Interviewer: Which residue stands out at this site?

Designer: A strand glutamate of the target, the crossover junction endodeoxyribonuclease of Sulfolobus islandicus rod-shaped virus 1. Our binder, an antibody Fv, meets both its side chain and its backbone. Every structure and outcome here is computed, and none is measured.

Interviewer: The target sequence is: MNIRQSGKYYEYKTLEILEKNGFKALRIPVSGTGKQALPDLIATKNNTIYPIEVKSTSKDVVTVRNFQIEKLFKFCEIFNFCECHPLVTVYYKKYKIVIVYELSQDVRTKEKIKFKYGINS

The starting Fv is: VH: QVQLQQSGPRLVRPSQTLSLTCAISGDSVSSTTAAWSWIRQSPSRGLEWLGRTYYLSRWYNDYAVSVKSRITVNPDTSRNQFTLQLNSVTPEDTALYYCARKDGRNKNPIARYWGQGTLVTVSS VL: QSALTQPASVSGSPGQSITISCTGTSSDPRRMFGVTWYQQHPDKAPKVLLYYLFIRFSGVSSRFSGSKSGNTASLTISGLQAEDQADYHCSSRDSNGEMVFGGGTKLTVL

A model of the two together, with the target as the first chain:
Amino acid sequence: MNIRQSGKYYEYKTLEILEKNGFKALRIPVSGTGKQALPDLIATKNNTIYPIEVKSTSKDVVTVRNFQIEKLFKFCEIFNFCECHPLVTVYYKKYKIVIVYELSQDVRTKEKIKFKYGINS
Amino acid sequence: QVQLQQSGPRLVRPSQTLSLTCAISGDSVSSTTAAWSWIRQSPSRGLEWLGRTYYLSRWYNDYAVSVKSRITVNPDTSRNQFTLQLNSVTPEDTALYYCARKDGRNKNPIARYWGQGTLVTVSS
Amino acid sequence: QSALTQPASVSGSPGQSITISCTGTSSDPRRMFGVTWYQQHPDKAPKVLLYYLFIRFSGVSSRFSGSKSGNTASLTISGLQAEDQADYHCSSRDSNGEMVFGGGTKLTVL
Repeated sequence: MNIRQSGKYYEYKTLEILEKNGFKALRIPVSGTGKQALPDLIATKNNTIYPIEVKSTSKDVVTVRNFQIEKLFKFCEIFNFCECHPLVTVYYKKYKIVIVYELSQDVRTKEKIKFKYGINS
Repeated sequence: QVQLQQSGPRLVRPSQTLSLTCAISGDSVSSTTAAWSWIRQSPSRGLEWLGRTYYLSRWYNDYAVSVKSRITVNPDTSRNQFTLQLNSVTPEDTALYYCARKDGRNKNPIARYWGQGTLVTVSS
Repeated sequence: QSALTQPASVSGSPGQSITISCTGTSSDPRRMFGVTWYQQHPDKAPKVLLYYLFIRFSGVSSRFSGSKSGNTASLTISGLQAEDQADYHCSSRDSNGEMVFGGGTKLTVL
């Protein structure tokens, strides 16, 4: 089938992991197709909002570009009454594992960030 | 990015007041999403949370039971800093003192940013 | 006594995997979902490795992983390296929501 169905699969896998660990989470349909850039998922726990970009890769590394980073931080700007922490989740297909990364403010000035998985990383 | 810079005396006599300052850059002490905290570390007790100050429509303080009668944590919005005062110190208050930025409204305390630490010795 | 119990020390050789435990009280094992792990090198402030068991800051190696079973949270370091030699602290909240720390674990890389 097409790539849209594959992307949806990894978003649901990420939701499962978050919900198992006490988050309340939901998927935002059609994210990235409208005029306002939206995260793939939203999760909450303990008065904190987590806008999430979901990635998958058949390699040991994935690159996330500044546009994808900034849309999460701009989403957080709506919420001035609680903490808001952007996340990137990466499904490494080779290892069948999801790694969850929190983005810090200092990455907003970078054109791209690489997320590598492996024994020597 | 948030950075915390500590200052204050390293030697304090018993019965006096220990005073430390933590200067904040990259954030505001009046941020509604932060709790500005003091944590100390000693070989015998490990890491101990002492207290915090934070702003949600007004200033709030919370203090650990072990020091509640002796501690004050105050914000200073004009200098973008916060302070620790610990009264009536004894040699058991000798420790490495850290300031930290904690998620203010998060029920699970996560200290995301720490100052460099100040070793305070309490002795005659 | 600390509400979170850690072993005082753990050792391992380069390339091995090691696990550091953090055990809370038995009153509500769901509190262990909120465990944060800090790494502290000598003469340095603690820094966050993982929070909520498994969320890492960008820049933290994928060799660090976290999990729980009942009242025990575990930090696992795979592919142990010399620079992993440090003190490791777990933290969570007590019944009043205040920050509490485990006693700390000194990791020695042989």

How do they meet?

Designer: Numbering runs sequentially along each chain; binder residues are marked VH or VL, and unmarked ones are the target's. That glutamate, Glu102, contacts VH Arg112, VL Tyr51 and the CDR-L2 backbone. CDR-L2 also covers a hydrophobic patch around Val100, while the VH loops approach Glu83 and Asn46.

Interviewer: The first step puts serine in place of VH Arg105 and aspartate in place of VL Phe33. What happens?

Designer: Predicted binding is improved, making this the running best. In CDR-H3, serine gives up hydrogen bonds to Asn47 and Phe81. In CDR-L1, a ring against Asn21 becomes an acid just within reach of Lys45. Charge attraction may help, but the contacts don't readily explain the gain.

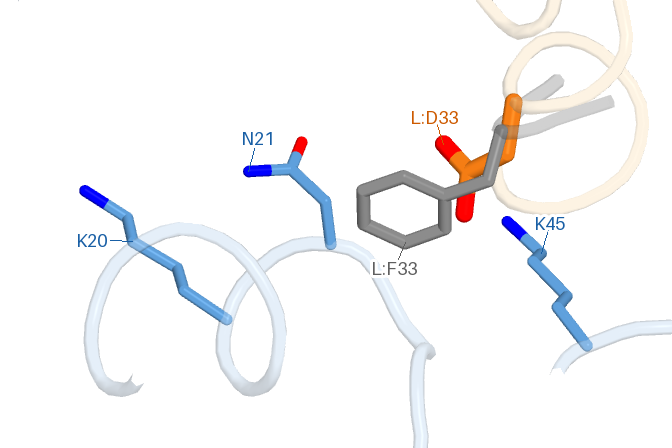
Aspartate in place of VL Phe33 near Lys20, Asn21 and Lys45, with the old side chain gray, the new orange and target residues blue. Only one of the repeated predictions is pictured each time, with dashes for its possible hydrogen bonds; the text counts only contacts that most of the models share.

Interviewer: And tyrosine in place of VL Ile55, with methionine in place of VL Arg56?

Designer: That ranks far lower and is set aside. In CDR-L2, the isoleucine rests on Phe23 and Val100, and the arginine pairs its backbone with Val100 and Glu102. Tyrosine may be too bulky there, though the variant has no reliable pose to check.

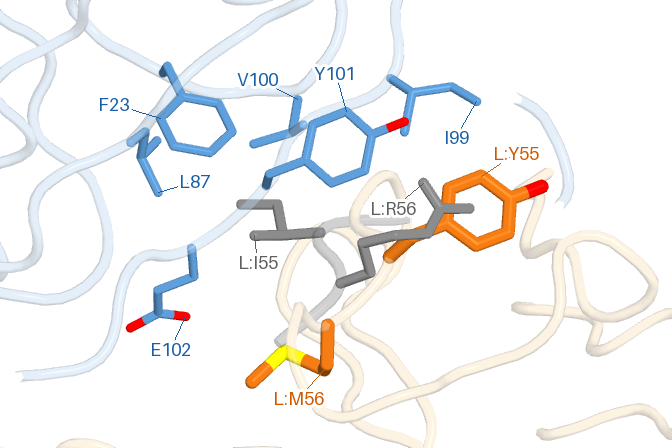
Tyrosine in place of VL Ile55 and methionine in place of VL Arg56, with Phe23, Val100 and Glu102.

Interviewer: What about arginine in place of VH Thr33, glutamine in place of VH Lys107 and serine in place of VH Arg112?

Designer: Predicted binding is greatly reduced. The CDR-H1 threonine touches Cys82 and Glu83, the lysine touches Asn46, and VH Arg112 bonds to His85 and Glu102. The new placement is uncertain, but serine cannot replace that arginine's salt bridge.

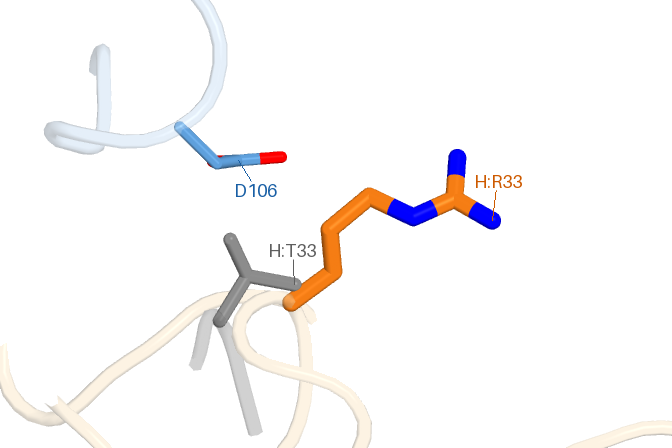
Arginine in place of VH Thr33 near Asp106, with the old binder overlaid on the new pose.

Interviewer: Valine in place of VH Thr33, proline in place of VH Asp103 and phenylalanine in place of VH Arg112?

Designer: This is predicted to bind far more weakly. Valine adds contact with Phe81, and proline removes a negative charge beside Glu83. Phenylalanine still lies against His85 but forfeits the Glu102 salt bridge, and the bridge from VH Arg101 to Glu83 also goes. Those losses probably outweigh the extra packing.

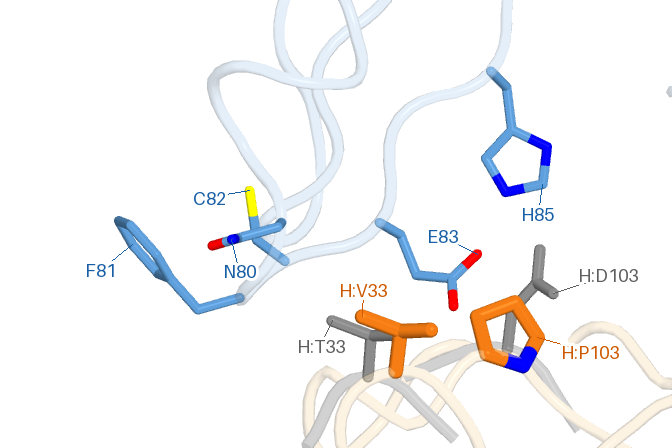
Valine in place of VH Thr33 and proline in place of VH Asp103, with Phe81, Cys82 and Glu83.

Interviewer: How about asparagine in place of VH Gly104, serine in place of VL Phe54 and tryptophan in place of VL Ile55?

Designer: The combination is predicted to be very damaging, and no dependable pose emerges. The glycine only grazes Glu83, whereas both VL residues cover Val100. Shrinking one and enlarging its neighbor plausibly spoils the hydrophobic fit.

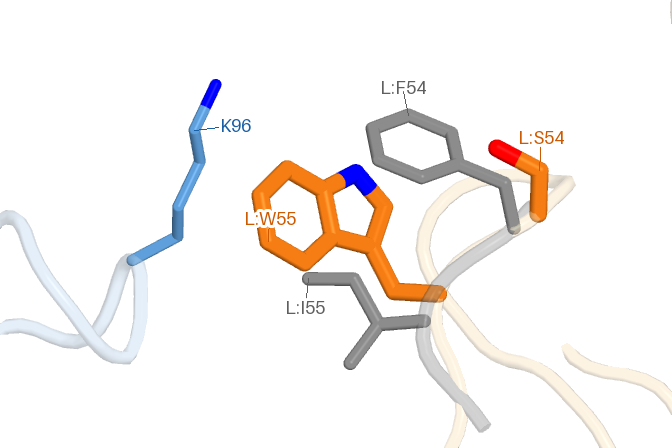
Serine in place of VL Phe54 and tryptophan in place of VL Ile55 near Lys96, with the old binder overlaid on the new pose.

Interviewer: Take tyrosine in place of VH Gly104, threonine in place of VH Lys107 and leucine in place of VL Tyr52.

Designer: It ranks lower. The new tyrosine hydrogen-bonds to Glu102, and threonine to Asn46 and Glu83. Leucine keeps the contacts with Phe23 and Lys45 but lacks the old bond to Asn46. The pose shifts, breaking the hold of VH Thr33 and VH Arg101 on Glu83, which may cost more than the new bonds supply.

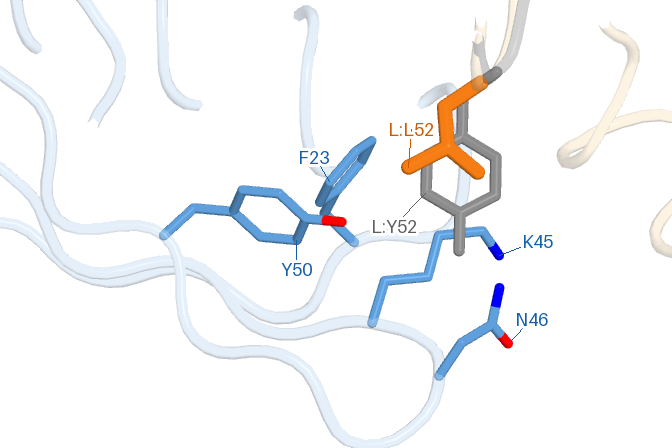
Leucine in place of VL Tyr52, with Phe23, Lys45 and Asn46.

Interviewer: And valine in place of VH Thr33, valine in place of VH Asn108 and tyrosine in place of VH Arg112?

Designer: Predicted binding is sharply reduced, with the pose unresolved. The threonine sits against Cys82 and Glu83, and the asparagine only brushes Asn46. Losing the arginine's charge beside Glu102 is again my suspect, although it never changes alone.

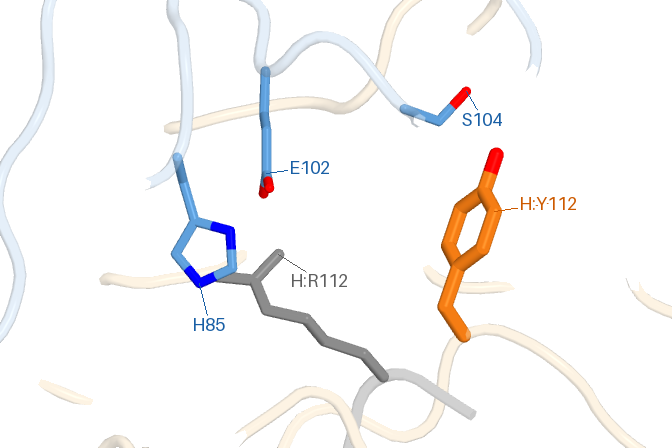
Tyrosine in place of VH Arg112, with His85 and Glu102.

Interviewer: Phenylalanine in place of VH Thr32, with histidine in place of VL Tyr51?

Designer: That ranks far lower. The threonine hardly reaches Phe81, while the framework tyrosine hydrogen-bonds to Glu102. Histidine may be too short for that bond, or phenylalanine too large for its spot; the modelled complex is too uncertain to say.

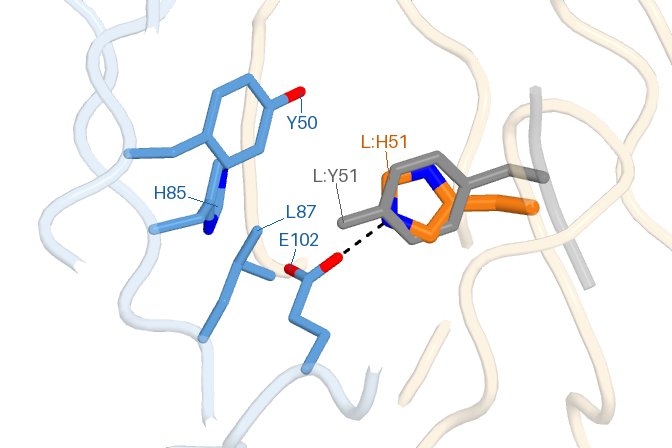
Histidine in place of VL Tyr51, with His85, Leu87 and Glu102.

Interviewer: What of histidine in place of VH Asp103, asparagine in place of VH Lys107 and tyrosine in place of VH Asn108?

Designer: Together they are predicted to be highly damaging. The aspartate sits near like-charged Glu83, and the other two lie by Asn46. Those modest contacts don't explain the loss, and there is no trustworthy new pose.

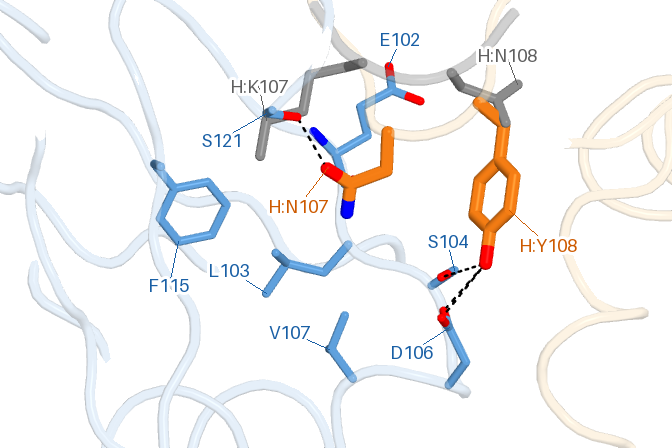
Asparagine in place of VH Lys107 and tyrosine in place of VH Asn108 near Glu102, Ser104 and Phe115, with the old binder overlaid on the new pose.

Interviewer: Lysine in place of VH Asn106, valine in place of VL Leu53 and histidine in place of VL Arg56?

Designer: This is predicted to bind far more tightly and becomes the running best. Histidine keeps the backbone pairing with Val100 and Glu102 and lies against Ile99 as well as Tyr101. The lysine and valine make no lasting contact, and VL Ser58 loses its backbone bond to Glu102. A compact ring may suit this strand surface, but no edit is isolated.

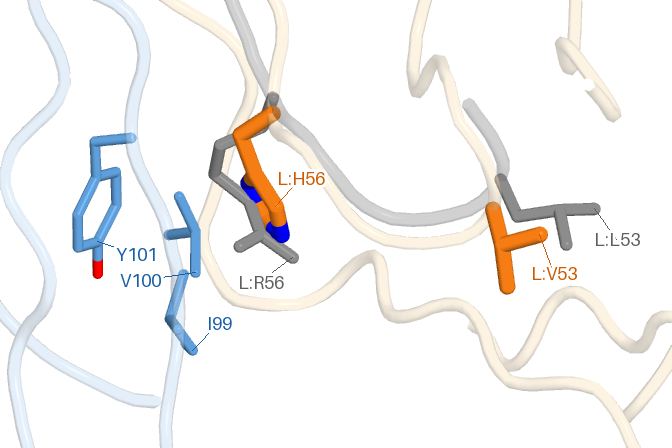
Histidine in place of VL Arg56 and valine in place of VL Leu53, with Ile99, Val100 and Tyr101.

Interviewer: What about valine in place of VH Thr33 and serine in place of VL Phe54?

Designer: Predicted binding is much reduced. Serine bonds to Asn21 but abandons the ring's contacts with Ile17 and Val100. The Fv sits differently, with valine against Asp60, Tyr95 and Tyr117 instead of Cys82 and Glu83. The ring may anchor the original pose.

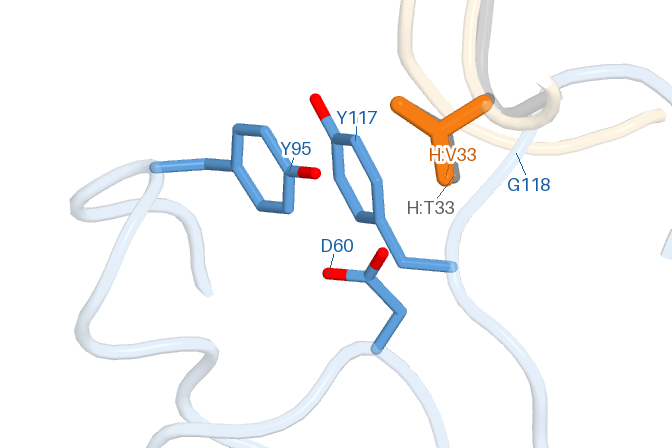
Valine in place of VH Thr33 near Asp60, Tyr95 and Tyr117, with the old binder overlaid on the new pose.

Interviewer: And valine in place of VH Thr33, asparagine in place of VH Gly104 and aspartate in place of VL Gly34?

Designer: It ranks higher, and all three edits join the running best. Aspartate forms a salt bridge with Lys45 where glycine offers no steady contact, and VL Asp33 and VL Tyr52 gain backbone bonds to Asn21, plausibly explaining the gain. Asparagine just skims Asn47. Valine stays on Cys82 and Glu83 without threonine's hydrogen bond, which points to losing VL Phe54 as the previous step's problem.

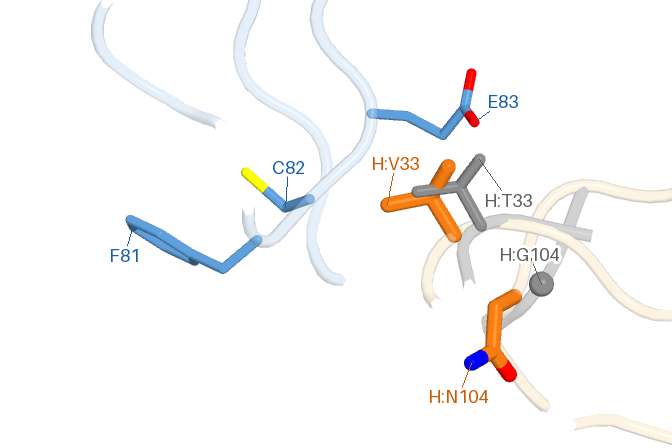
Valine in place of VH Thr33 and asparagine in place of VH Gly104, with Phe81, Cys82 and Glu83.

Interviewer: Lysine in place of VH Leu56, with alanine in place of VL Phe57?

Designer: That is predicted to bind more weakly. Neither CDR-H2 residue holds a target contact. Alanine scarcely reaches Glu102, where the ring rests, and the bonds just gained to Asn21 disappear. The missing ring seems the likelier cause.

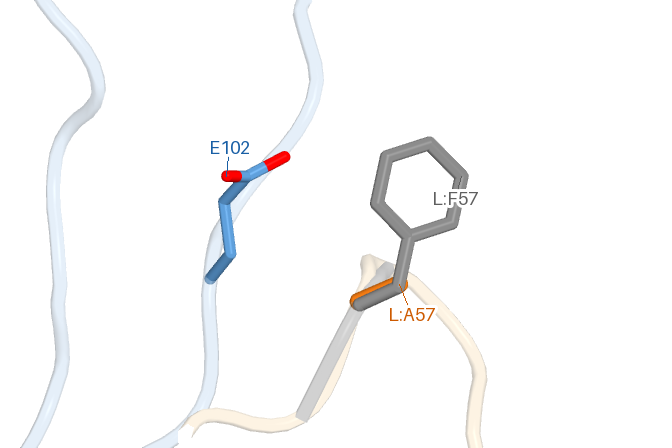
Alanine in place of VL Phe57, with Glu102.

Interviewer: How about aspartate in place of VH Asn108, tyrosine in place of VL Asp33 and asparagine in place of VL Ser58?

Designer: Predicted binding is slightly reduced. The new aspartate loosens contact with Asn46, tyrosine trades a bond to Asn21 for one to the Lys20 backbone, and asparagine bonds to Ser104 as serine does. Gains and losses appear nearly to cancel.

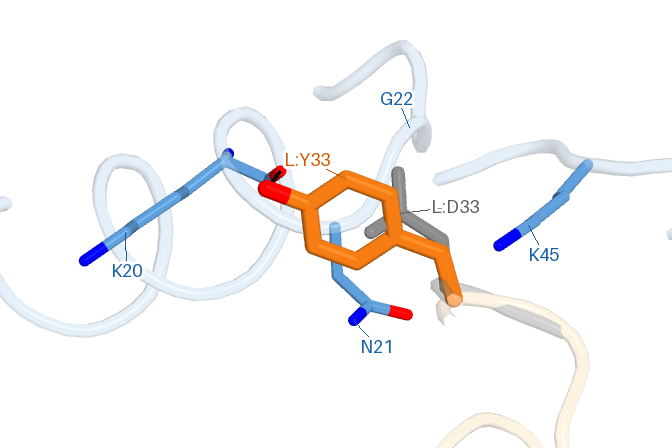
Tyrosine in place of VL Asp33, with Lys20, Asn21 and Lys45.

Interviewer: Glycine in place of VH Asp103, glutamate in place of VL Asp34 and valine in place of VL Met99?

Designer: Predicted binding is essentially unchanged, so the running best stands. Glutamate preserves the Lys45 bridge and adds a bond to Asn46, while the CDR-L3 position has no steady contact either way. Glycine removes the like charge near Glu83, with no evident net benefit.

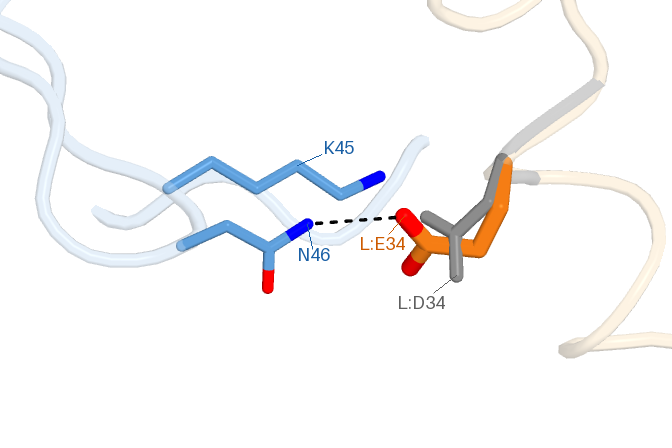
Glutamate in place of VL Asp34, with Lys45 and Asn46.

Interviewer: And lysine in place of VH Asn108, aspartate in place of VL Tyr51 and alanine in place of VL His56?

Designer: That ranks far lower and cannot be placed reliably. Aspartate would put an acid where tyrosine bonds to acidic Glu102, alanine removes the ring over Ile99 and Tyr101, and lysine may disturb the Asn46 contact. Any of these could contribute.

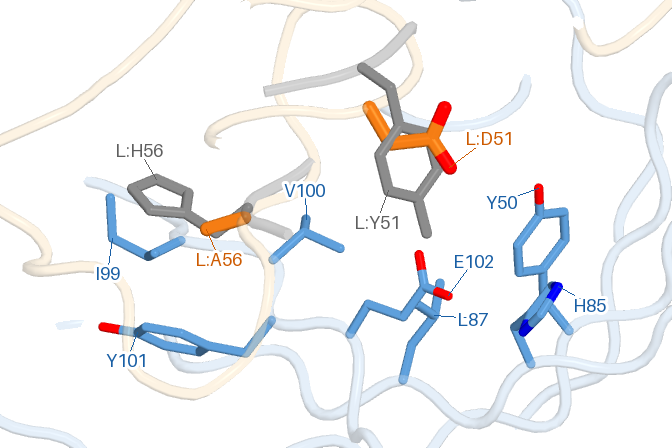
Alanine in place of VL His56 and aspartate in place of VL Tyr51, with Ile99, Tyr101 and Glu102.

Interviewer: Which design ranks highest overall?

Designer: The one combining steps one, ten and twelve, predicted to bind far more tightly than the start: VH: QVQLQQSGPRLVRPSQTLSLTCAISGDSVSSTVAAWSWIRQSPSRGLEWLGRTYYLSRWYNDYAVSVKSRITVNPDTSRNQFTLQLNSVTPEDTALYYCARKDNSKKNPIARYWGQGTLVTVSS VL: QSALTQPASVSGSPGQSITISCTGTSSDPRRMDDVTWYQQHPDKAPKVLLYYVFIHFSGVSSRFSGSKSGNTASLTISGLQAEDQADYHCSSRDSNGEMVFGGGTKLTVL

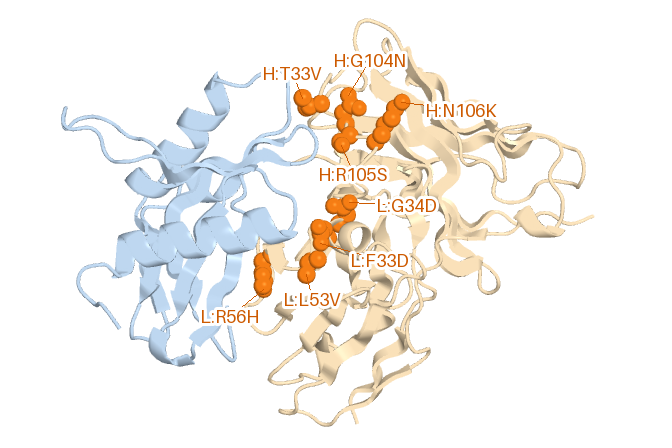
The whole final complex, with the target pale blue, the binder pale orange and side chains that differ from the start as orange spheres.

Interviewer: What does this target want from a binder?

Designer: The predictions favor a CDR-L2 that pairs its backbone with Val100 and Glu102 and covers the neighboring surface: aromatic VL Tyr52, VL Phe54 and VL Phe57, aliphatic VL Ile55, and the compact ring of VL His56. They also favor partners for the target's charges: VH Arg112 and VL Tyr51 for Glu102, VH Arg101 for Glu83, and either acid at VL position 34 for Lys45. VH position 33 accepts threonine or valine.

Since the edits come in groups, single positions remain inferences. Still, the predictions argue against uncharged replacements for VH Arg112, bulky rings in place of VL Ile55, shrinking the VL aromatics at the interface, and adding hydrogen bonds at the price of shifting the pose.